The target was an acylphosphatase from Nitrospirota.

Target sequence: MPQIESIHIYVSGKVQGVGYRDFTQRRAADLQLKGYARNLADGRVEIEVEGERAKIEELVQSLRQGPPRSKVTAVDISWGPSSNRFHAFSIRS

Starting nanobody (VHH), numbered sequentially along the chain: QVQLQESGGGLVQPGGSLRLSCSASGSTSGIIETGWYRQALGKQRELVANIDSGGKIKYIDSVKGRFTISRDNAKNMVYLQMNSLKPEDTAVYFCNAIQRHLDNPGRSTDYWGQGTQVTVSS

All structures and effects on binding described here came from computational prediction, and none was measured at the bench.

## Design 1

The first edit was G106Y, in the binder's CDR3 loop. The starting design had no reliable placement on the target, so G106 had no known partner.

The edit was predicted to strengthen binding, and this design became the incumbent. Y106 formed a backbone-to-backbone hydrogen bond with W79, on a target strand. Replacing flexible glycine may have helped the loop hold an extended shape suited to strand pairing.

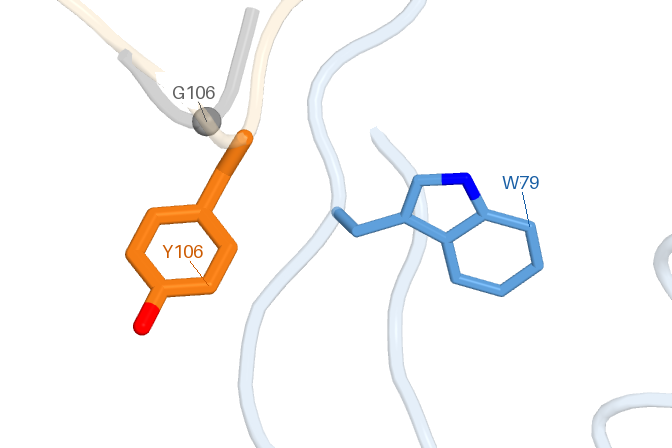
G106Y beside target W79, with the old side chain in gray, the new one in orange and target residues in blue. Dashes in these pictures mark polar contacts in a single prediction; the text counts only contacts that most of the models share.

## Design 2

T109E and D110W came next. T109 had touched and hydrogen-bonded to target D76, while D110 had formed a salt bridge with R64, on a target helix, and a backbone bond with target V75.

The pair brought a large predicted loss, and no trustworthy complex emerged. Glutamate may have been repelled by D76, and tryptophan could not supply the salt bridge, but neither edit was tested alone.

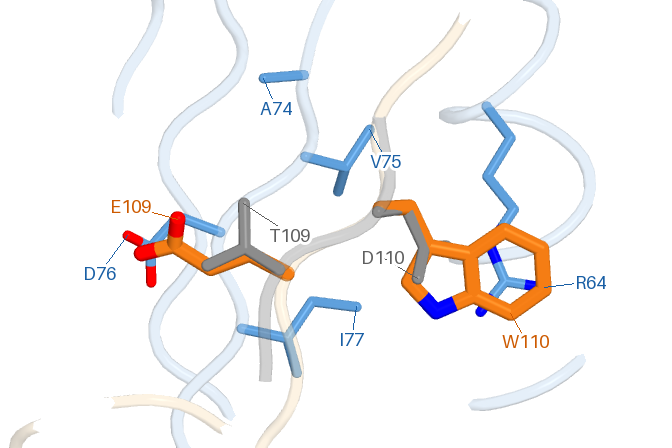
D110W and T109E laid onto the earlier pose, with target R64 and A74 through I77.

## Design 3

This design combined R107E, T109N and D110E. Binder R107 had formed a salt bridge with target D76, T109 had hydrogen-bonded to the same aspartate, and D110 had paired with target R64.

It was predicted to bind far more weakly and could not be placed reliably. Reversing the charge beside D76 was a plausible cause, although the three effects could not be separated.

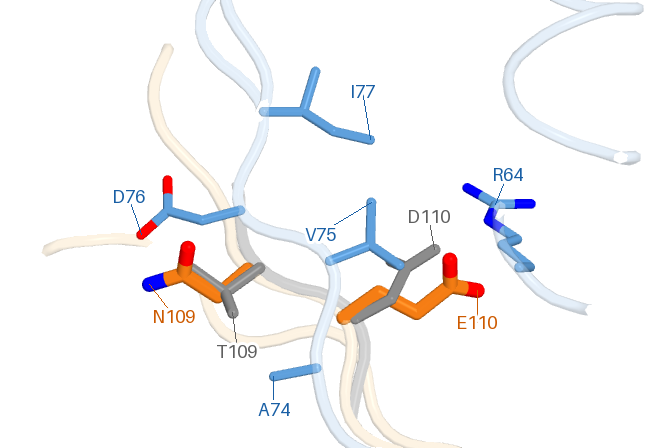
D110E and T109N superimposed on the earlier pose, near target R64, V75 and D76.

## Design 4

R107K exchanged one positive side chain for another, where arginine had rested against target D76 in a salt bridge.

Even this conservative edit was predicted to be severely damaging, leaving the binding mode unresolved. Positive charge alone was apparently insufficient. Lysine lacks arginine's flat hydrogen-bonding group, which may have suited the aspartate better.

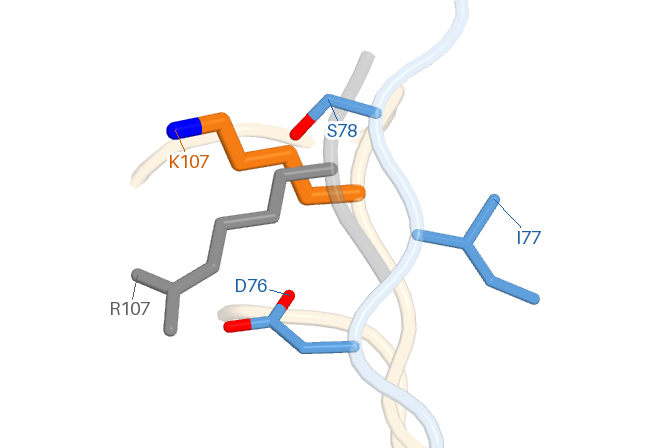
R107K with target D76, I77 and S78.

## Design 5

D110E was now tried alone, lengthening the acid that had engaged target R64 with its side chain and target V75 with its backbone.

The design was predicted to bind more tightly and replaced the incumbent. E110 kept both bonds. In the binder's framework, Q39 gained a hydrogen bond to target Q65, and a backbone hydrogen bond of R45 moved from target Q65 to Q61. The extra methylene probably let the acid reach the helix more comfortably while its backbone stayed on the strand.

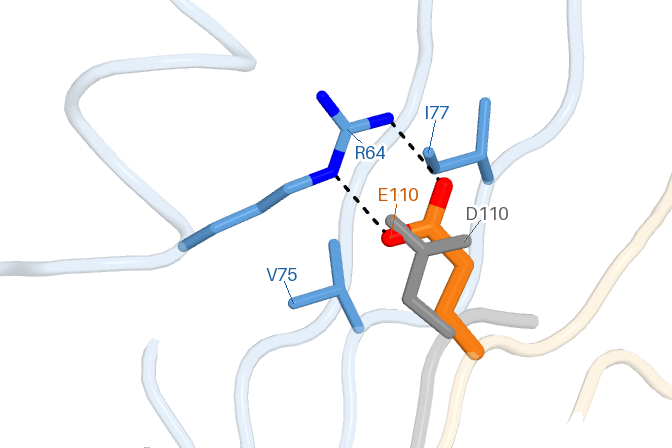
D110E among target R64, V75 and I77.

## Design 6

Y106I, S108Y and E110I were made together. The old residues had formed backbone bonds with target W79, I77 and V75, respectively, and E110 had also held the bridge to target R64.

The combination was expected to hurt binding. The loop slid two residues along the target strand, pairing I106 with I77, Y108 with V75 and I110 with T73. Binder Q44 and W112 picked up contacts, but the salt bridge and the hydrogen bonds of Q39, R45 and T109 disappeared. Losing the charged anchor may have permitted the slip.

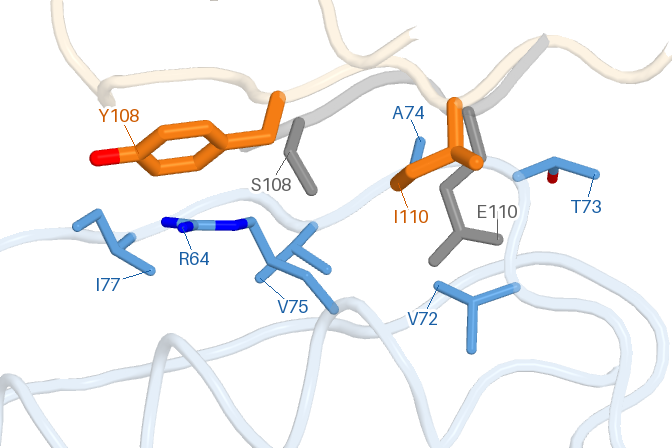
E110I and S108Y with the old binder laid onto the new pose, near target R64, T73, V75 and I77.

## Design 7

R107L put a hydrophobic side chain where arginine had formed its salt bridge with target D76.

The edit was predicted to weaken binding sharply, and no dependable pose remained. Leucine cannot hydrogen-bond through its side chain, so it probably left the aspartate short of a polar partner.

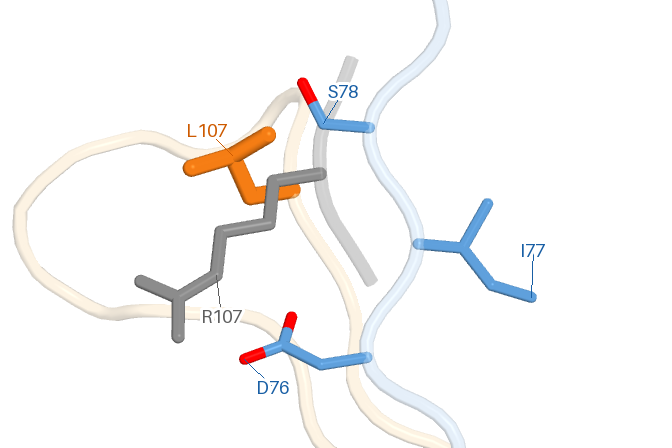
R107L next to target D76, I77 and S78.

## Design 8

S108Y returned, this time with Y111W. S108 had made a backbone bond with target I77, and Y111 had leaned on target A74.

The result was a predicted gain, and both edits passed into the new incumbent. Y108 kept the backbone bond and also packed against I77, while W111 still touched A74. Covering the hydrophobic isoleucine with a ring was a plausible benefit, though neither edit was isolated.

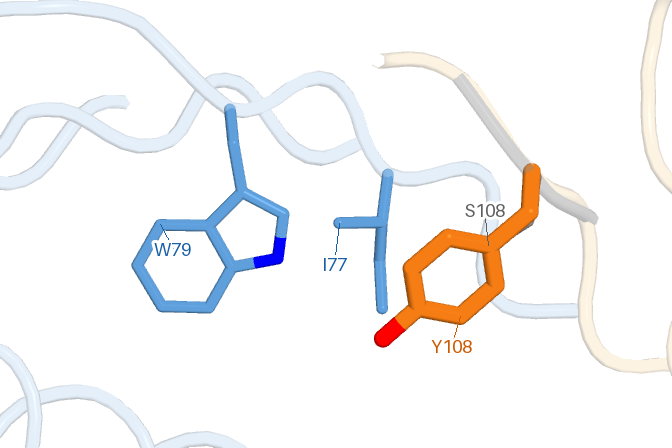
S108Y beside target I77 and W79.

## Design 9

The edits were Y106E, T109K and E110H. Y106 had paired with the backbone of target W79, T109 had hydrogen-bonded to target D76, and E110 had engaged target R64 and V75.

Binding was predicted to be much weaker, with no credible docked structure. Although lysine might have complemented D76, histidine removed the negative charge facing R64. That was one possible cause among three simultaneous changes.

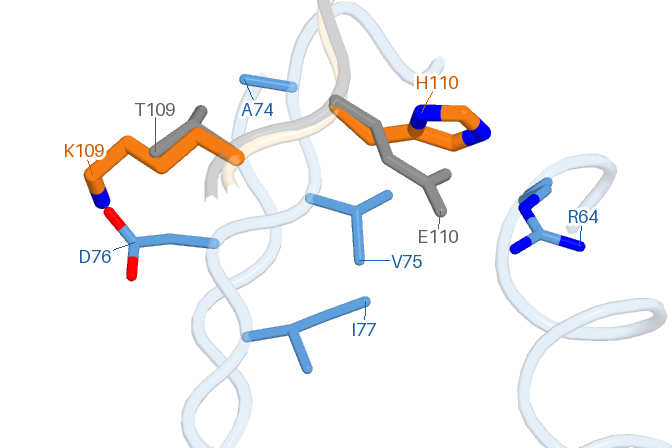
E110H and T109K overlaid on the earlier pose, with target R64 and A74 through I77.

## Design 10

This design carried Y108F, E110N and W111Y. On the target, Y108 had covered I77, E110 had bridged to R64, and W111 had touched A74.

A heavy predicted loss followed, and the binder's position became uncertain. The aromatic exchanges were chemically modest, which cast suspicion on the shorter, uncharged asparagine without establishing its role.

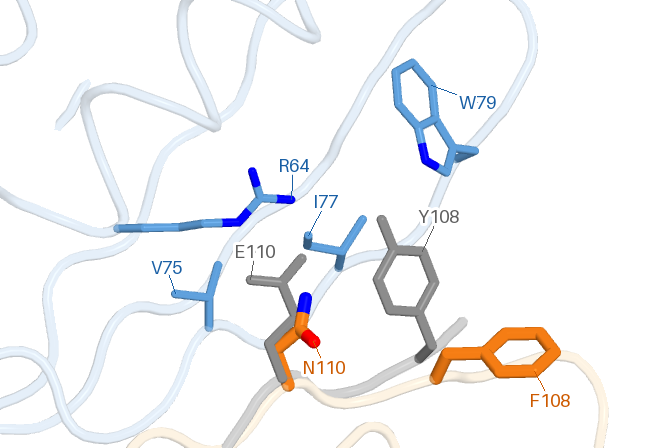
E110N and Y108F laid onto the earlier pose, with target R64, V75, I77 and W79.

## Design 11

Y106F removed the hydroxyl from a residue that had held target W79 through a backbone bond.

The edit was predicted to be tolerated, with essentially no change, and the incumbent stayed. F106 made the same bond, suggesting that the hydroxyl contributed little.

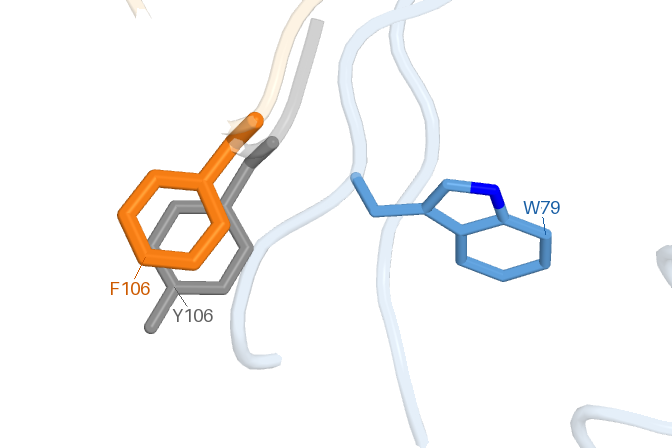
Y106F beside target W79.

## Design 12

Y106N replaced the whole ring with a small polar group, again at the residue paired with target W79.

Predicted binding was about the same, so tyrosine was retained. N106 preserved the backbone bond. With tyrosine, phenylalanine and asparagine all comparable, the first design's gain probably owed more to losing glycine than to adding a ring.

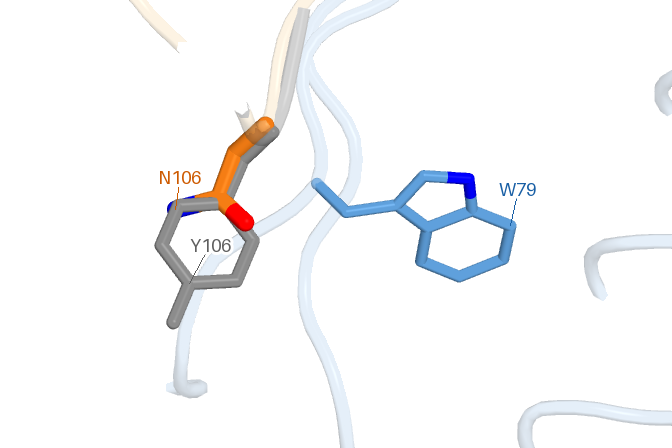
Y106N beside target W79.

## Design 13

Y108F was paired with E110D. Y108 had packed against target I77, and E110 had reached target R64.

Together they were predicted to be highly damaging. Yet F108 still covered I77, D110 still formed the salt bridge, and both backbone bonds survived. Binder Q39 lost target Q65, and the R45 bond returned from target Q61 to Q65. Undoing the favorable D110E edit probably contributed and the missing hydroxyl might have too, but the contacts did not explain so large a loss.

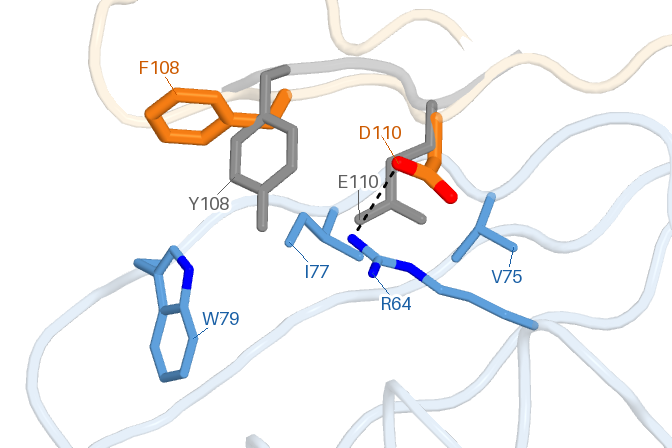
E110D and Y108F among target R64, V75, I77 and W79.

## Design 14

W111T shrank the binder side chain that had rested on target A74.

The edit was predicted to leave binding roughly unchanged, and the incumbent kept W111. T111 only grazed target T73 and A74, while binder Q39, Q44 and R45 rearranged their contacts with the target helix. A large ring therefore seemed dispensable here, hinting that S108Y had mattered more in design 8.

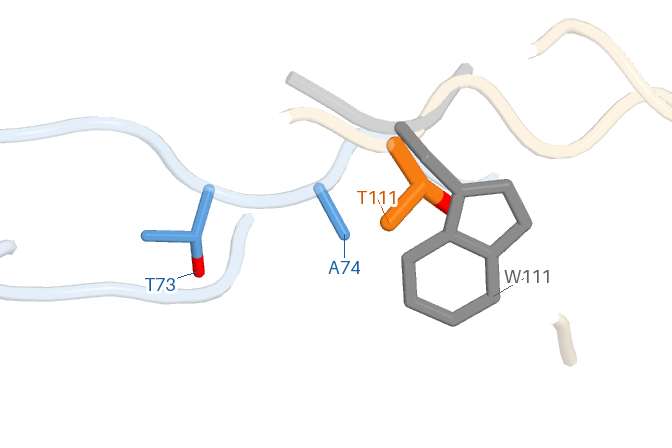
W111T near target T73 and A74.

## Design 15

R107H, Y108W and E110W were combined. The old side chains had formed the salt bridge to target D76, the packing on target I77 and the salt bridge to target R64, respectively.

The design was predicted to bind far more weakly. H107 hydrogen-bonded to D76, both tryptophans touched I77, and binder Y37 gained a hydrogen bond to R64. W110 also lay against R64, but both salt bridges were gone. The added bulk apparently did not compensate, though no single edit could be blamed.

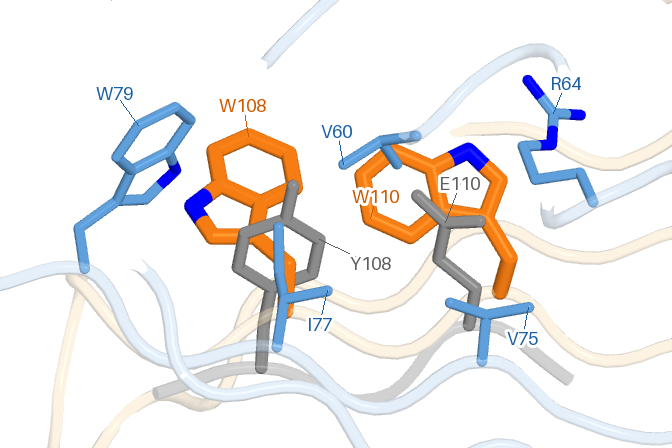
E110W and Y108W with target V60, R64, V75, I77 and W79.

## Design 16

R107H was tried with G30N in CDR1 and L102R in CDR3. R107 had bridged to target D76, whereas G30 and L102 had made no consistent target contact.

This set was predicted to be advantageous and became the incumbent. H107 hydrogen-bonded to D76, and binder Y106 now packed against target W79. Like arginine, histidine offers a flat hydrogen-bond donor, perhaps explaining why it was accommodated when lysine and leucine were not. N30 and R102 made no lasting contact, but could have acted indirectly, so the gain belonged to the set.

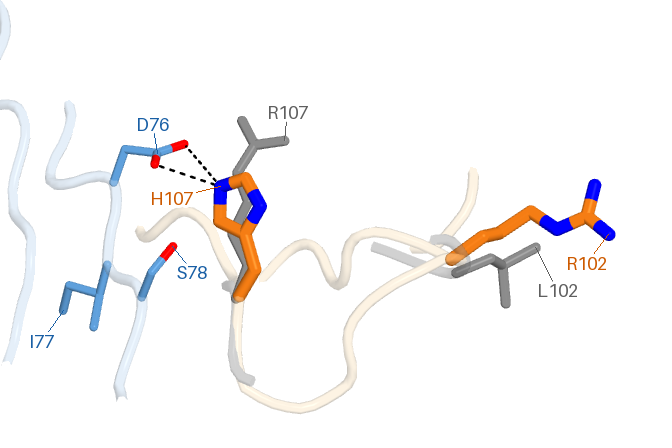
R107H and L102R, with target D76, I77 and S78.

## What the target favored

Design 16 was the best overall, with a confidently modelled interface and far tighter predicted binding than the start. It carried G30N, L102R, G106Y, R107H, S108Y, D110E and Y111W.

Final sequence: QVQLQESGGGLVQPGGSLRLSCSASGSTSNIIETGWYRQALGKQRELVANIDSGGKIKYIDSVKGRFTISRDNAKNMVYLQMNSLKPEDTAVYFCNAIQRHRDNPYHYTEWWGQGTQVTVSS

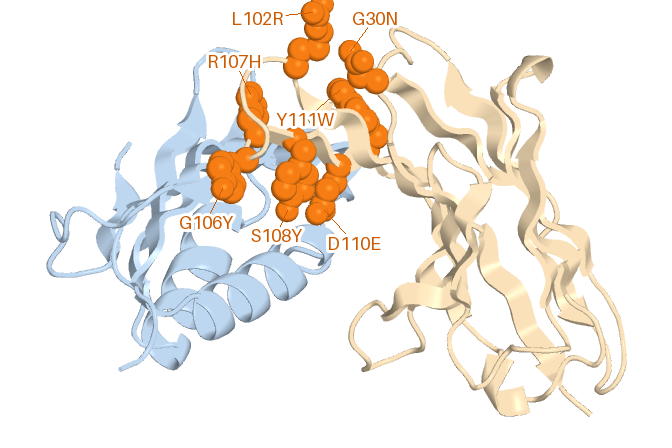
The final complex, with the target in pale blue, the binder in pale orange and side chains that differ from the start as orange spheres.

The predictions favored a binder that ran alongside the target's strand, with backbone bonds from binder positions 106, 108, 110 and 112 to target W79, I77, V75 and T73. Framework residues Q39 and R45 added contacts with Q65 and Q61 on the target helix.

The clearest preference was for glutamate at 110, facing target R64. Target D76 was best served by histidine or arginine at 107 together with threonine at 109, although that threonine was never varied alone. Tyrosine at 108 suited target I77. Position 106 accepted tyrosine, phenylalanine or asparagine, and position 111 accepted either tryptophan or threonine.

The predictions argued against glycine at 106, lysine or leucine at 107, and combinations that put an acid next to target D76 or shortened or neutralized binder E110.